The target is the bacterial ribonuclease VapC: MLVVDTNIVAYLLIEGDRTRDAQALYALDPEWRSEAFLLIEFSNILATYERSGDLARSQAEALLATAESRLRGLIALPHRVALEHARRFGVSAYDARFLAVAEKLRSPLVTEDARLRAAAPSLTRSLAEALMAP

The starting binder is an antibody Fv: VH: QITLKESGPTLVKPTQTLTLTCSFSGFSLNSPGVFIGWIRQPPGKALEWLALINDFDLKSHTTSLKTRLTISKDTSKNQVVLTMTNMDPVDTATYYCARGKRKKKETLTVKLIWGQGTTVTVSS VL: ELVLTQPPSVSAAPGQKVTISCSGSSSIFRRVGVSWYQQLPGTAPKLLIYDNNKRHSGIPDRFSGSKSGTSATLGITGLQTGDEADYYCGTFDYRAVVYVFGGGTELTVL

The two are predicted to dock like this:
Amino acid sequence: MLVVDTNIVAYLLIEGDRTRDAQALYALDPEWRSEAFLLIEFSNILATYERSGDLARSQAEALLATAESRLRGLIALPHRVALEHARRFGVSAYDARFLAVAEKLRSPLVTEDARLRAAAPSLTRSLAEALMAP
Amino acid sequence: QITLKESGPTLVKPTQTLTLTCSFSGFSLNSPGVFIGWIRQPPGKALEWLALINDFDLKSHTTSLKTRLTISKDTSKNQVVLTMTNMDPVDTATYYCARGKRKKKETLTVKLIWGQGTTVTVSS
Amino acid sequence: ELVLTQPPSVSAAPGQKVTISCSGSSSIFRRVGVSWYQQLPGTAPKLLIYDNNKRHSGIPDRFSGSKSGTSATLGITGLQTGDEADYYCGTFDYRAVVYVFGGGTELTVL
């Protein structure tokens, strides 16, 4: 079981430089868990790519449907928990939701956000670390 | 009961395109960690992995044949299709499809369940 | 790009024990479960062992598997002439997202 943030899911589903590593992570462990905010943030990533012309409307719709149907391990934490973690780690309440899920499930958050890893080193790991570590 | 069956031509001419179909039952290709793979074995030679397609429509191909292989799925028909272009007599082999699935949390284990295979001869 | 290496052949007399080795070329090998397949002449490969040491349903207990460090081993005791076959180790290379086989080992029962 792995806890991932929105960008890891975006790497898997939207082809780019990080897609190969995200595919390797999914092949290693297909049980991905996260905070329910992930889909809200992912829909915004798709909207941004559509506005920039990097995705057609039909592509963005298909990717959202795929994410909704395949991401089954999402947890909706109380907003108070997010605020408490944001205060504790000095991060946004949005990012704090992912840290709180990682702490609850006792599995470090896989994230490529270096600022988030610096803020919560005991609750986070990079994509490279997750692919190499037991 | 998981079953897989390969179908397609048993004889092709050099330069032609081979199309093989894997028809399966007893599992869903939409299940997390499930994939269908293709393997071939030339007469008297070792097993050679060719390609896979998984539940997220992720496709992977052996590097040496990447430009010649295409893999696709039709989950409504419980079928996976392999296409191999520019066939040559060295491609004469038995072709298998197999279902792989992630089985354990402690170690990455992929258990392959095989079809019976189909022999393809490329006439020289 | 994990490479699995097997000896090309092994032999032993009926009733004896034989082992077949499979060594992995990469640190990936430490994280993956090794499977073993038996291929009798003219037949499809059949699963014997998965997850290093677990027998597939219906496989007799004279077939065993183990893994230590960079090597996995298939053990066969009480050899029978019907055990003459090719044996393959296999595992999944999760970084390359491909399944990998060893080169196979021809077992002869003398």

Numbering is sequential along each chain. All structures and outcomes here are computed rather than measured, and real binding may differ.

The site is mostly helical. Heavy-chain Phe56 rests against target Leu12, Leu13, Tyr26, Thr66 and Arg70, while heavy-chain Asp55 hydrogen-bonds to target Tyr26. Light-chain Arg31 and Tyr94 cover target Leu28 and reach the backbone near the target's C-terminus.

## Trial 1: Heavy-chain Gly33

Heavy-chain Gly33 to Val, compared with the starting design, our first incumbent, is predicted to reduce affinity. This CDR-H1 glycine only grazes target Tyr26 and Pro30. The variant cannot be placed reliably on the target, but a branched side chain may crowd the spot or strain the loop.

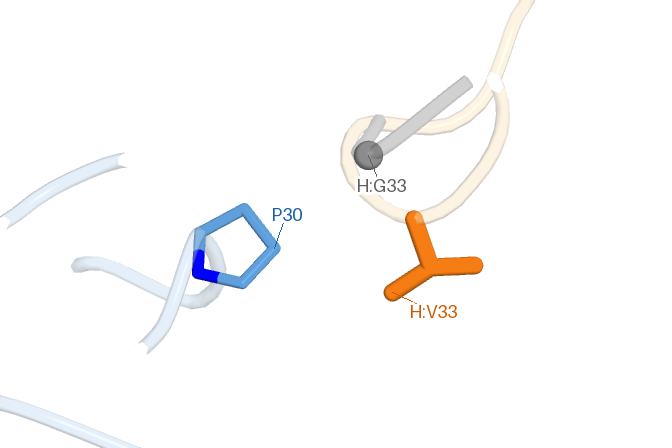
Heavy-chain Gly33 to Val near target Pro30, with the old residue gray, the new orange and the target blue. Only one of the repeated predictions is pictured each time, with dashes for its possible hydrogen bonds; the description keeps to bonds found in a majority of the models.

## Trial 2: Positions 33, 58 and 94

The variant combining heavy-chain Gly33 to Phe, heavy-chain Leu58 to Thr and light-chain Tyr94 to Ser loses much of its predicted affinity. In the incumbent, Leu58 touches target Gln23, while Tyr94 covers target Ala27, Leu28 and Leu131 and hydrogen-bonds to the Leu131 backbone. Serine is probably too short to do the same, but the new arrangement is uncertain and any of the three substitutions could contribute.

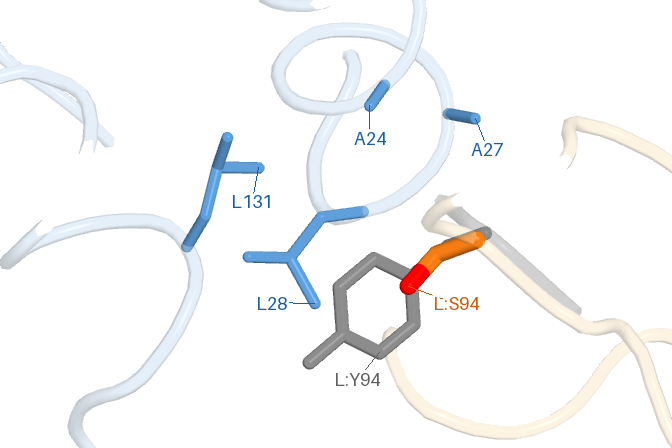
Light-chain Tyr94 to Ser, overlaid on the earlier pose, with target Ala27, Leu28 and Leu131.

## Trial 3: Positions 32, 95 and 97

Together, heavy-chain Pro32 to Gln, light-chain Arg95 to Met and light-chain Val97 to Gln are about neutral for predicted binding. Gln32 hydrogen-bonds to the backbone of target Pro30, Met95 meets target Leu131, and position 97 trades target Ala27 for Gln23. Light-chain Tyr94 also leaves target Ala27, so gains and losses may cancel. The incumbent stays.

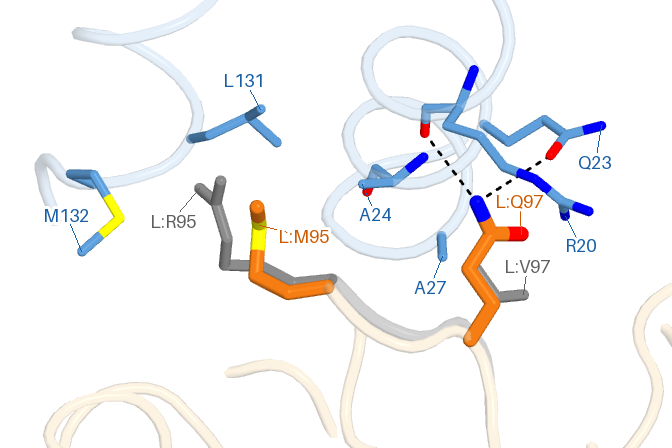
Light-chain Val97 to Gln and Arg95 to Met, with target Gln23, Ala27 and Leu131.

## Trial 4: Heavy-chain Thr109

If you change heavy-chain Thr109 to Ser, predicted binding stays roughly put. Neither residue holds a lasting target contact, which may explain why the methyl group is dispensable. Light-chain Arg31 slips off target Leu28 without evident cost, and the serine is not kept.

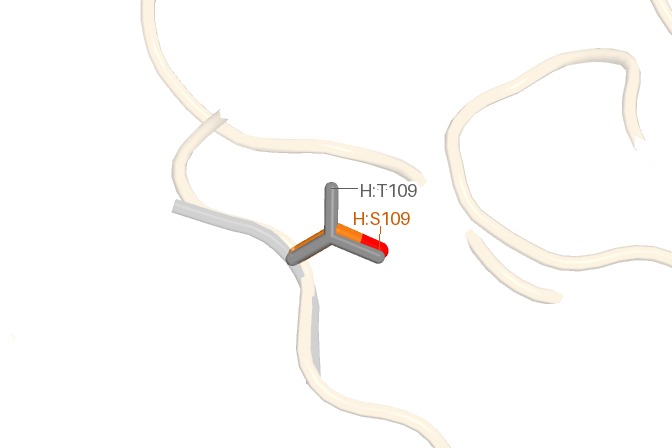
Heavy-chain Thr109 to Ser, with no target residue close enough to draw.

## Trial 5: Light-chain Val97

The way I read the prediction, light-chain Val97 to Leu is a non-event for binding. The longer side chain lies against target Arg20 and Gln23 instead of Ala27, which light-chain Tyr94 again leaves. This looks like an even exchange, and valine stays.

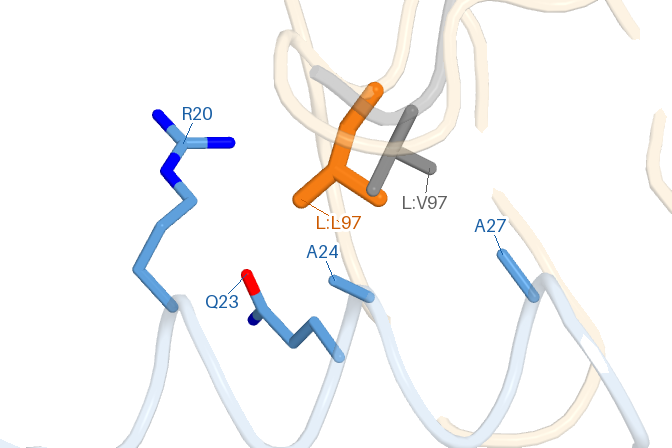
Light-chain Val97 to Leu, with target Arg20, Gln23, Ala24 and Ala27.

## Trial 6: Heavy-chain Asn30

Engineered into the incumbent, heavy-chain Asn30 to Gly loosens predicted binding. Asn30 only brushes target Arg70 and Arg72, and the variant has no dependable pose, so contacts do not explain the loss. Glycine may make CDR-H1 too flexible.

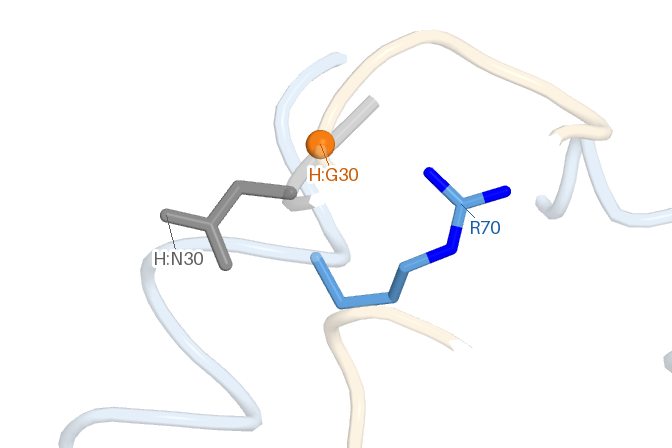
Heavy-chain Asn30 to Gly beside target Arg70.

## Trial 7: Heavy-chain Leu58

Heavy-chain Leu58 to Phe, compared with the incumbent, is predicted to enhance affinity. Both residues lean on target Gln23, but the flat ring may offer it a broader surface. Nearby, heavy-chain Asn54 gains a hydrogen bond to that glutamine. Heavy-chain Asp55 settles against target Arg70, which no longer has the like charge of heavy-chain Lys73 close by. These shifts may help too, although light-chain Val97 loses target Ala27. Phe58 is carried forward.

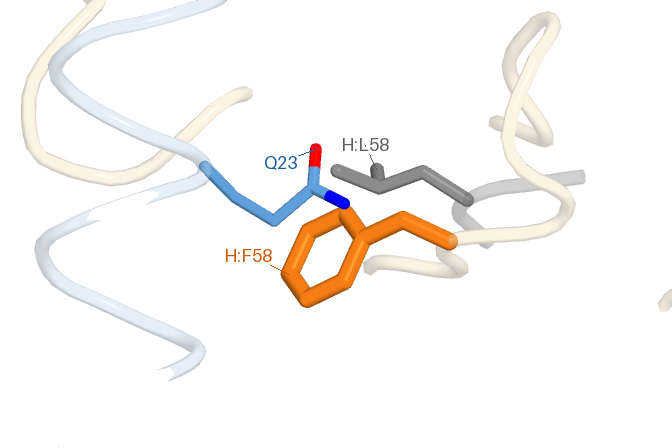
Heavy-chain Leu58 to Phe beside target Gln23.

## Trial 8: Heavy-chain 31, light-chain 31 and 94

The variant with heavy-chain Ser31 to Asp, light-chain Arg31 to Leu and light-chain Tyr94 to Phe loses predicted affinity sharply. Ser31 scarcely reaches target Arg70, but Arg31 hydrogen-bonds to the target backbone at Leu131 and Ala133, and Tyr94 at Leu131. Leucine and phenylalanine side chains cannot donate those bonds. That is a plausible cause, though the substitutions are not separated and the variant's placement is unclear.

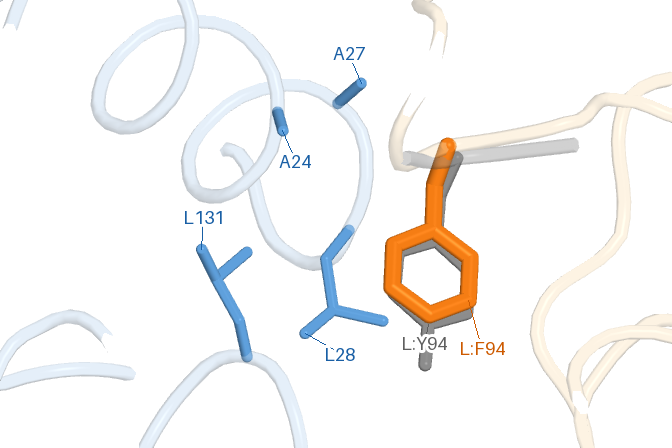
Light-chain Tyr94 to Phe, with target Ala27, Leu28 and Leu131.

## Trial 9: Heavy-chain Asp55

Heavy-chain Asp55 to Trp is strongly unfavorable for predicted binding. The aspartate hydrogen-bonds to target Tyr26 and forms a salt bridge with target Arg70. No trustworthy complex emerges with tryptophan, which lacks the charge and is probably too bulky here.

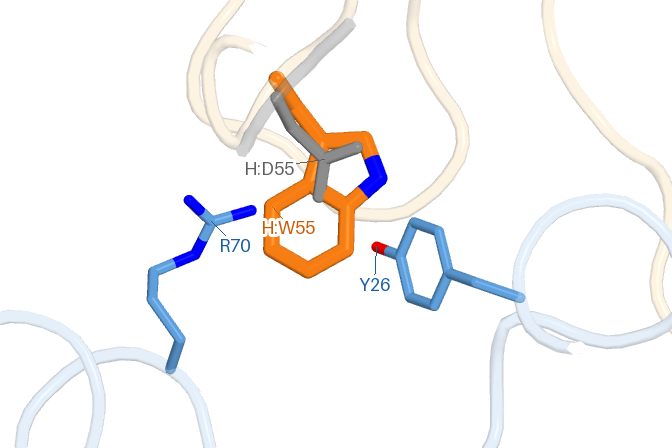
Heavy-chain Asp55 to Trp, overlaid on the earlier pose, with target Tyr26 and Arg70.

## Trial 10: Heavy-chain Asn54

If you change heavy-chain Asn54 to Phe, computed binding hardly moves. A hydrogen bond to target Gln23 gives way to contact with target Tyr26, which heavy-chain Phe58 now touches too. Heavy-chain Asp55, however, loses its salt bridge to target Arg70. Aromatic packing seems to offset the polar losses, and Asn54 stays.

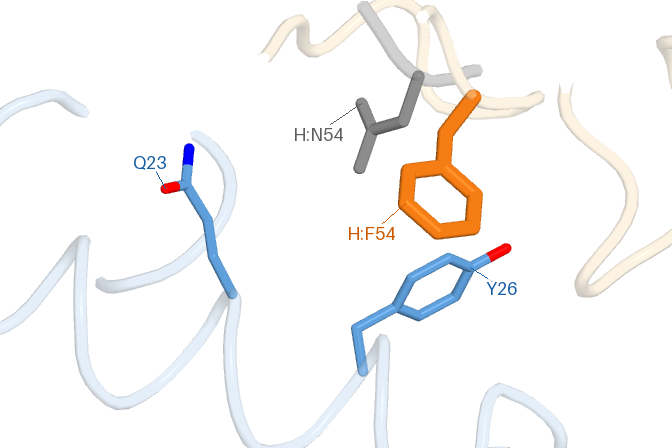
Heavy-chain Asn54 to Phe, with target Gln23 and Tyr26.

## Trial 11: Light-chain Tyr94

As I see it, light-chain Tyr94 to Arg is a large loss for predicted binding. Tyrosine sets its ring on target Ala27 and Leu28 while its hydroxyl reaches the backbone of target Leu131. Arginine can donate hydrogen bonds, but its flexible, charged side chain probably suits this nonpolar patch poorly. Where it would sit is unresolved.

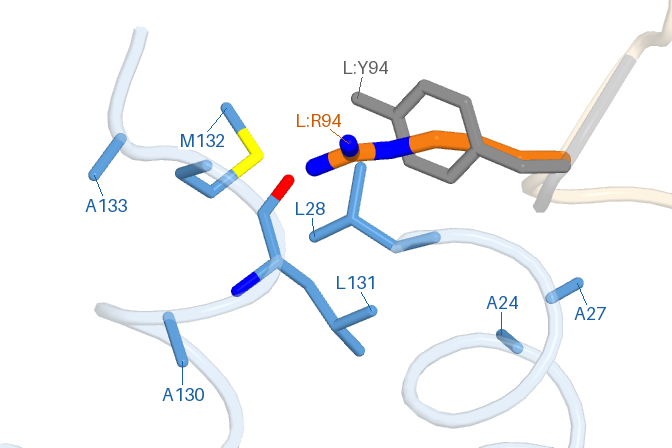
Light-chain Tyr94 to Arg, overlaid on the earlier pose, with target Ala27, Leu28 and Leu131.

## Trial 12: Heavy-chain Arg102

Introduced into the incumbent, heavy-chain Arg102 to Phe tightens modelled binding. This CDR-H3 arginine hydrogen-bonds to the target backbone at Tyr26 and Ala27 and touches target Ala27 and Pro30. Phenylalanine gives up the bonds and lies against target Tyr26 and Ala27, where burying a ring may cost less than burying a charge. Elsewhere, heavy-chain Asn30 now bonds to target Arg70 through its side chain instead of its backbone. Phe102 joins the incumbent.

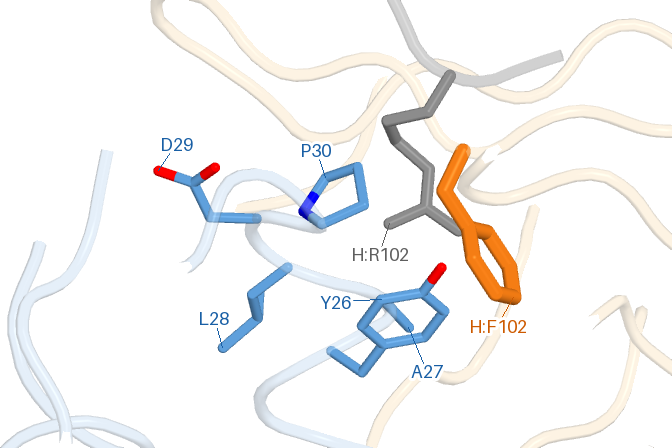
Heavy-chain Arg102 to Phe, with target Tyr26 through Pro30.

## Trial 13: Heavy-chain Phe58

Heavy-chain Phe58 to Asn, compared with the incumbent, is predicted to enhance affinity. The ring rests on target Thr19 and Gln23, whereas asparagine touches target Leu12 and Gln23 and hydrogen-bonds to the Leu12 backbone. Heavy-chain Asn30 and Pro32 also pick up target Arg72. These gains apparently outweigh losses that include the bond from heavy-chain Asn54 to target Gln23, so an aromatic ring is not required here. Asn58 is carried forward.

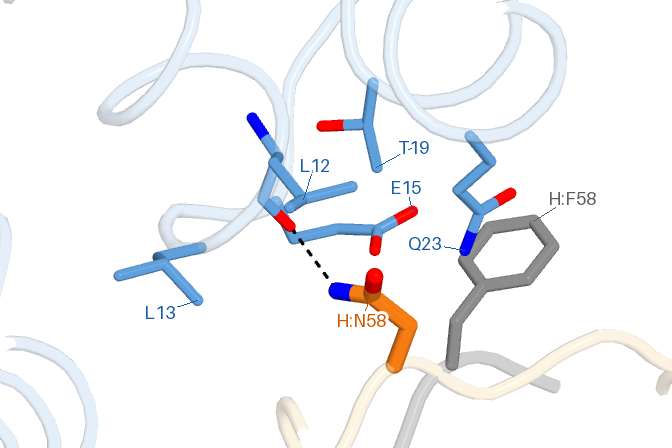
Heavy-chain Phe58 to Asn, with target Leu12, Thr19 and Gln23.

## Trial 14: Positions 58, 102 and 92

The variant combining heavy-chain Asn58 to Phe, heavy-chain Phe102 to Tyr and light-chain Phe92 to Leu gains predicted affinity. Phe58 trades the bond to target Leu12 for contact with target Thr19, Arg20 and Gln23. Tyr102 keeps its predecessor's hold on target Tyr26, Ala27 and Pro30, while the smaller Leu92 nearly lets go of target Ala27. Heavy-chain Asn54 regains its bond to target Gln23, and heavy-chain Asp55 its salt bridge to target Arg70. No single substitution can take the credit, especially as Asn58 beats Phe58 when tested alone. All three are kept.

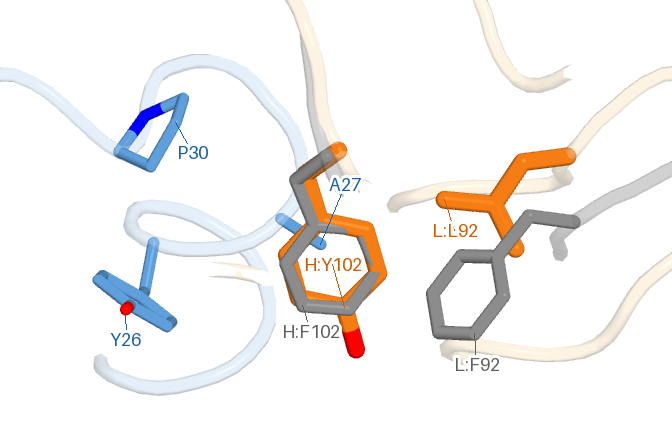
Heavy-chain Phe102 to Tyr and light-chain Phe92 to Leu, with target Tyr26, Ala27 and Pro30.

## The resulting design

The best design comes from trial 14 and is predicted to bind far better than the start. Its net substitutions are heavy-chain Leu58 to Phe, heavy-chain Arg102 to Tyr and light-chain Phe92 to Leu.

Its sequence is: VH: QITLKESGPTLVKPTQTLTLTCSFSGFSLNSPGVFIGWIRQPPGKALEWLALINDFDFKSHTTSLKTRLTISKDTSKNQVVLTMTNMDPVDTATYYCARGKYKKKETLTVKLIWGQGTTVTVSS VL: ELVLTQPPSVSAAPGQKVTISCSGSSSIFRRVGVSWYQQLPGTAPKLLIYDNNKRHSGIPDRFSGSKSGTSATLGITGLQTGDEADYYCGTLDYRAVVYVFGGGTELTVL

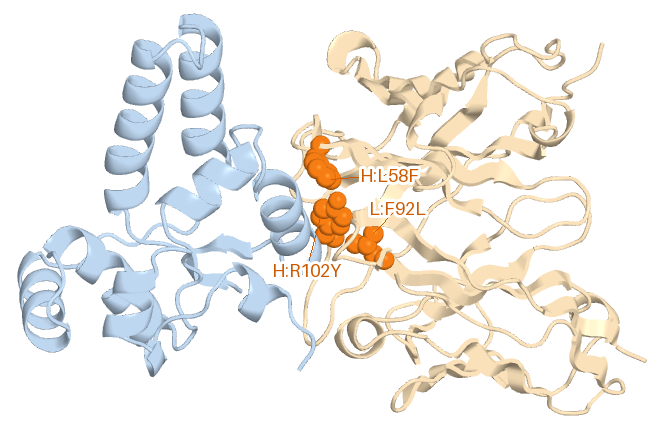
The final complex, with the target pale blue, the binder pale orange and side chains that differ from the start as orange spheres.

The predictions favor an interface built around target Tyr26, Ala27 and Leu28. On the heavy chain, that means a small acidic residue at 55 facing target Tyr26 and Arg70, and an aromatic ring at 102. Phe56 makes broad contact beside Asp55, though it is never varied. At heavy-chain 58, phenylalanine or asparagine serves, perhaps depending on its neighbors. On the light chain, they favor Tyr94 and, less certainly, Arg31, each pairing contact on target Leu28 with hydrogen bonding to the target's C-terminal backbone.

Heavy-chain 54 and 109 and light-chain 97 tolerate the substitutions tried. The predictions argue against added bulk at heavy-chain 33 or 55, glycine at heavy-chain 30, and arginine at light-chain 94.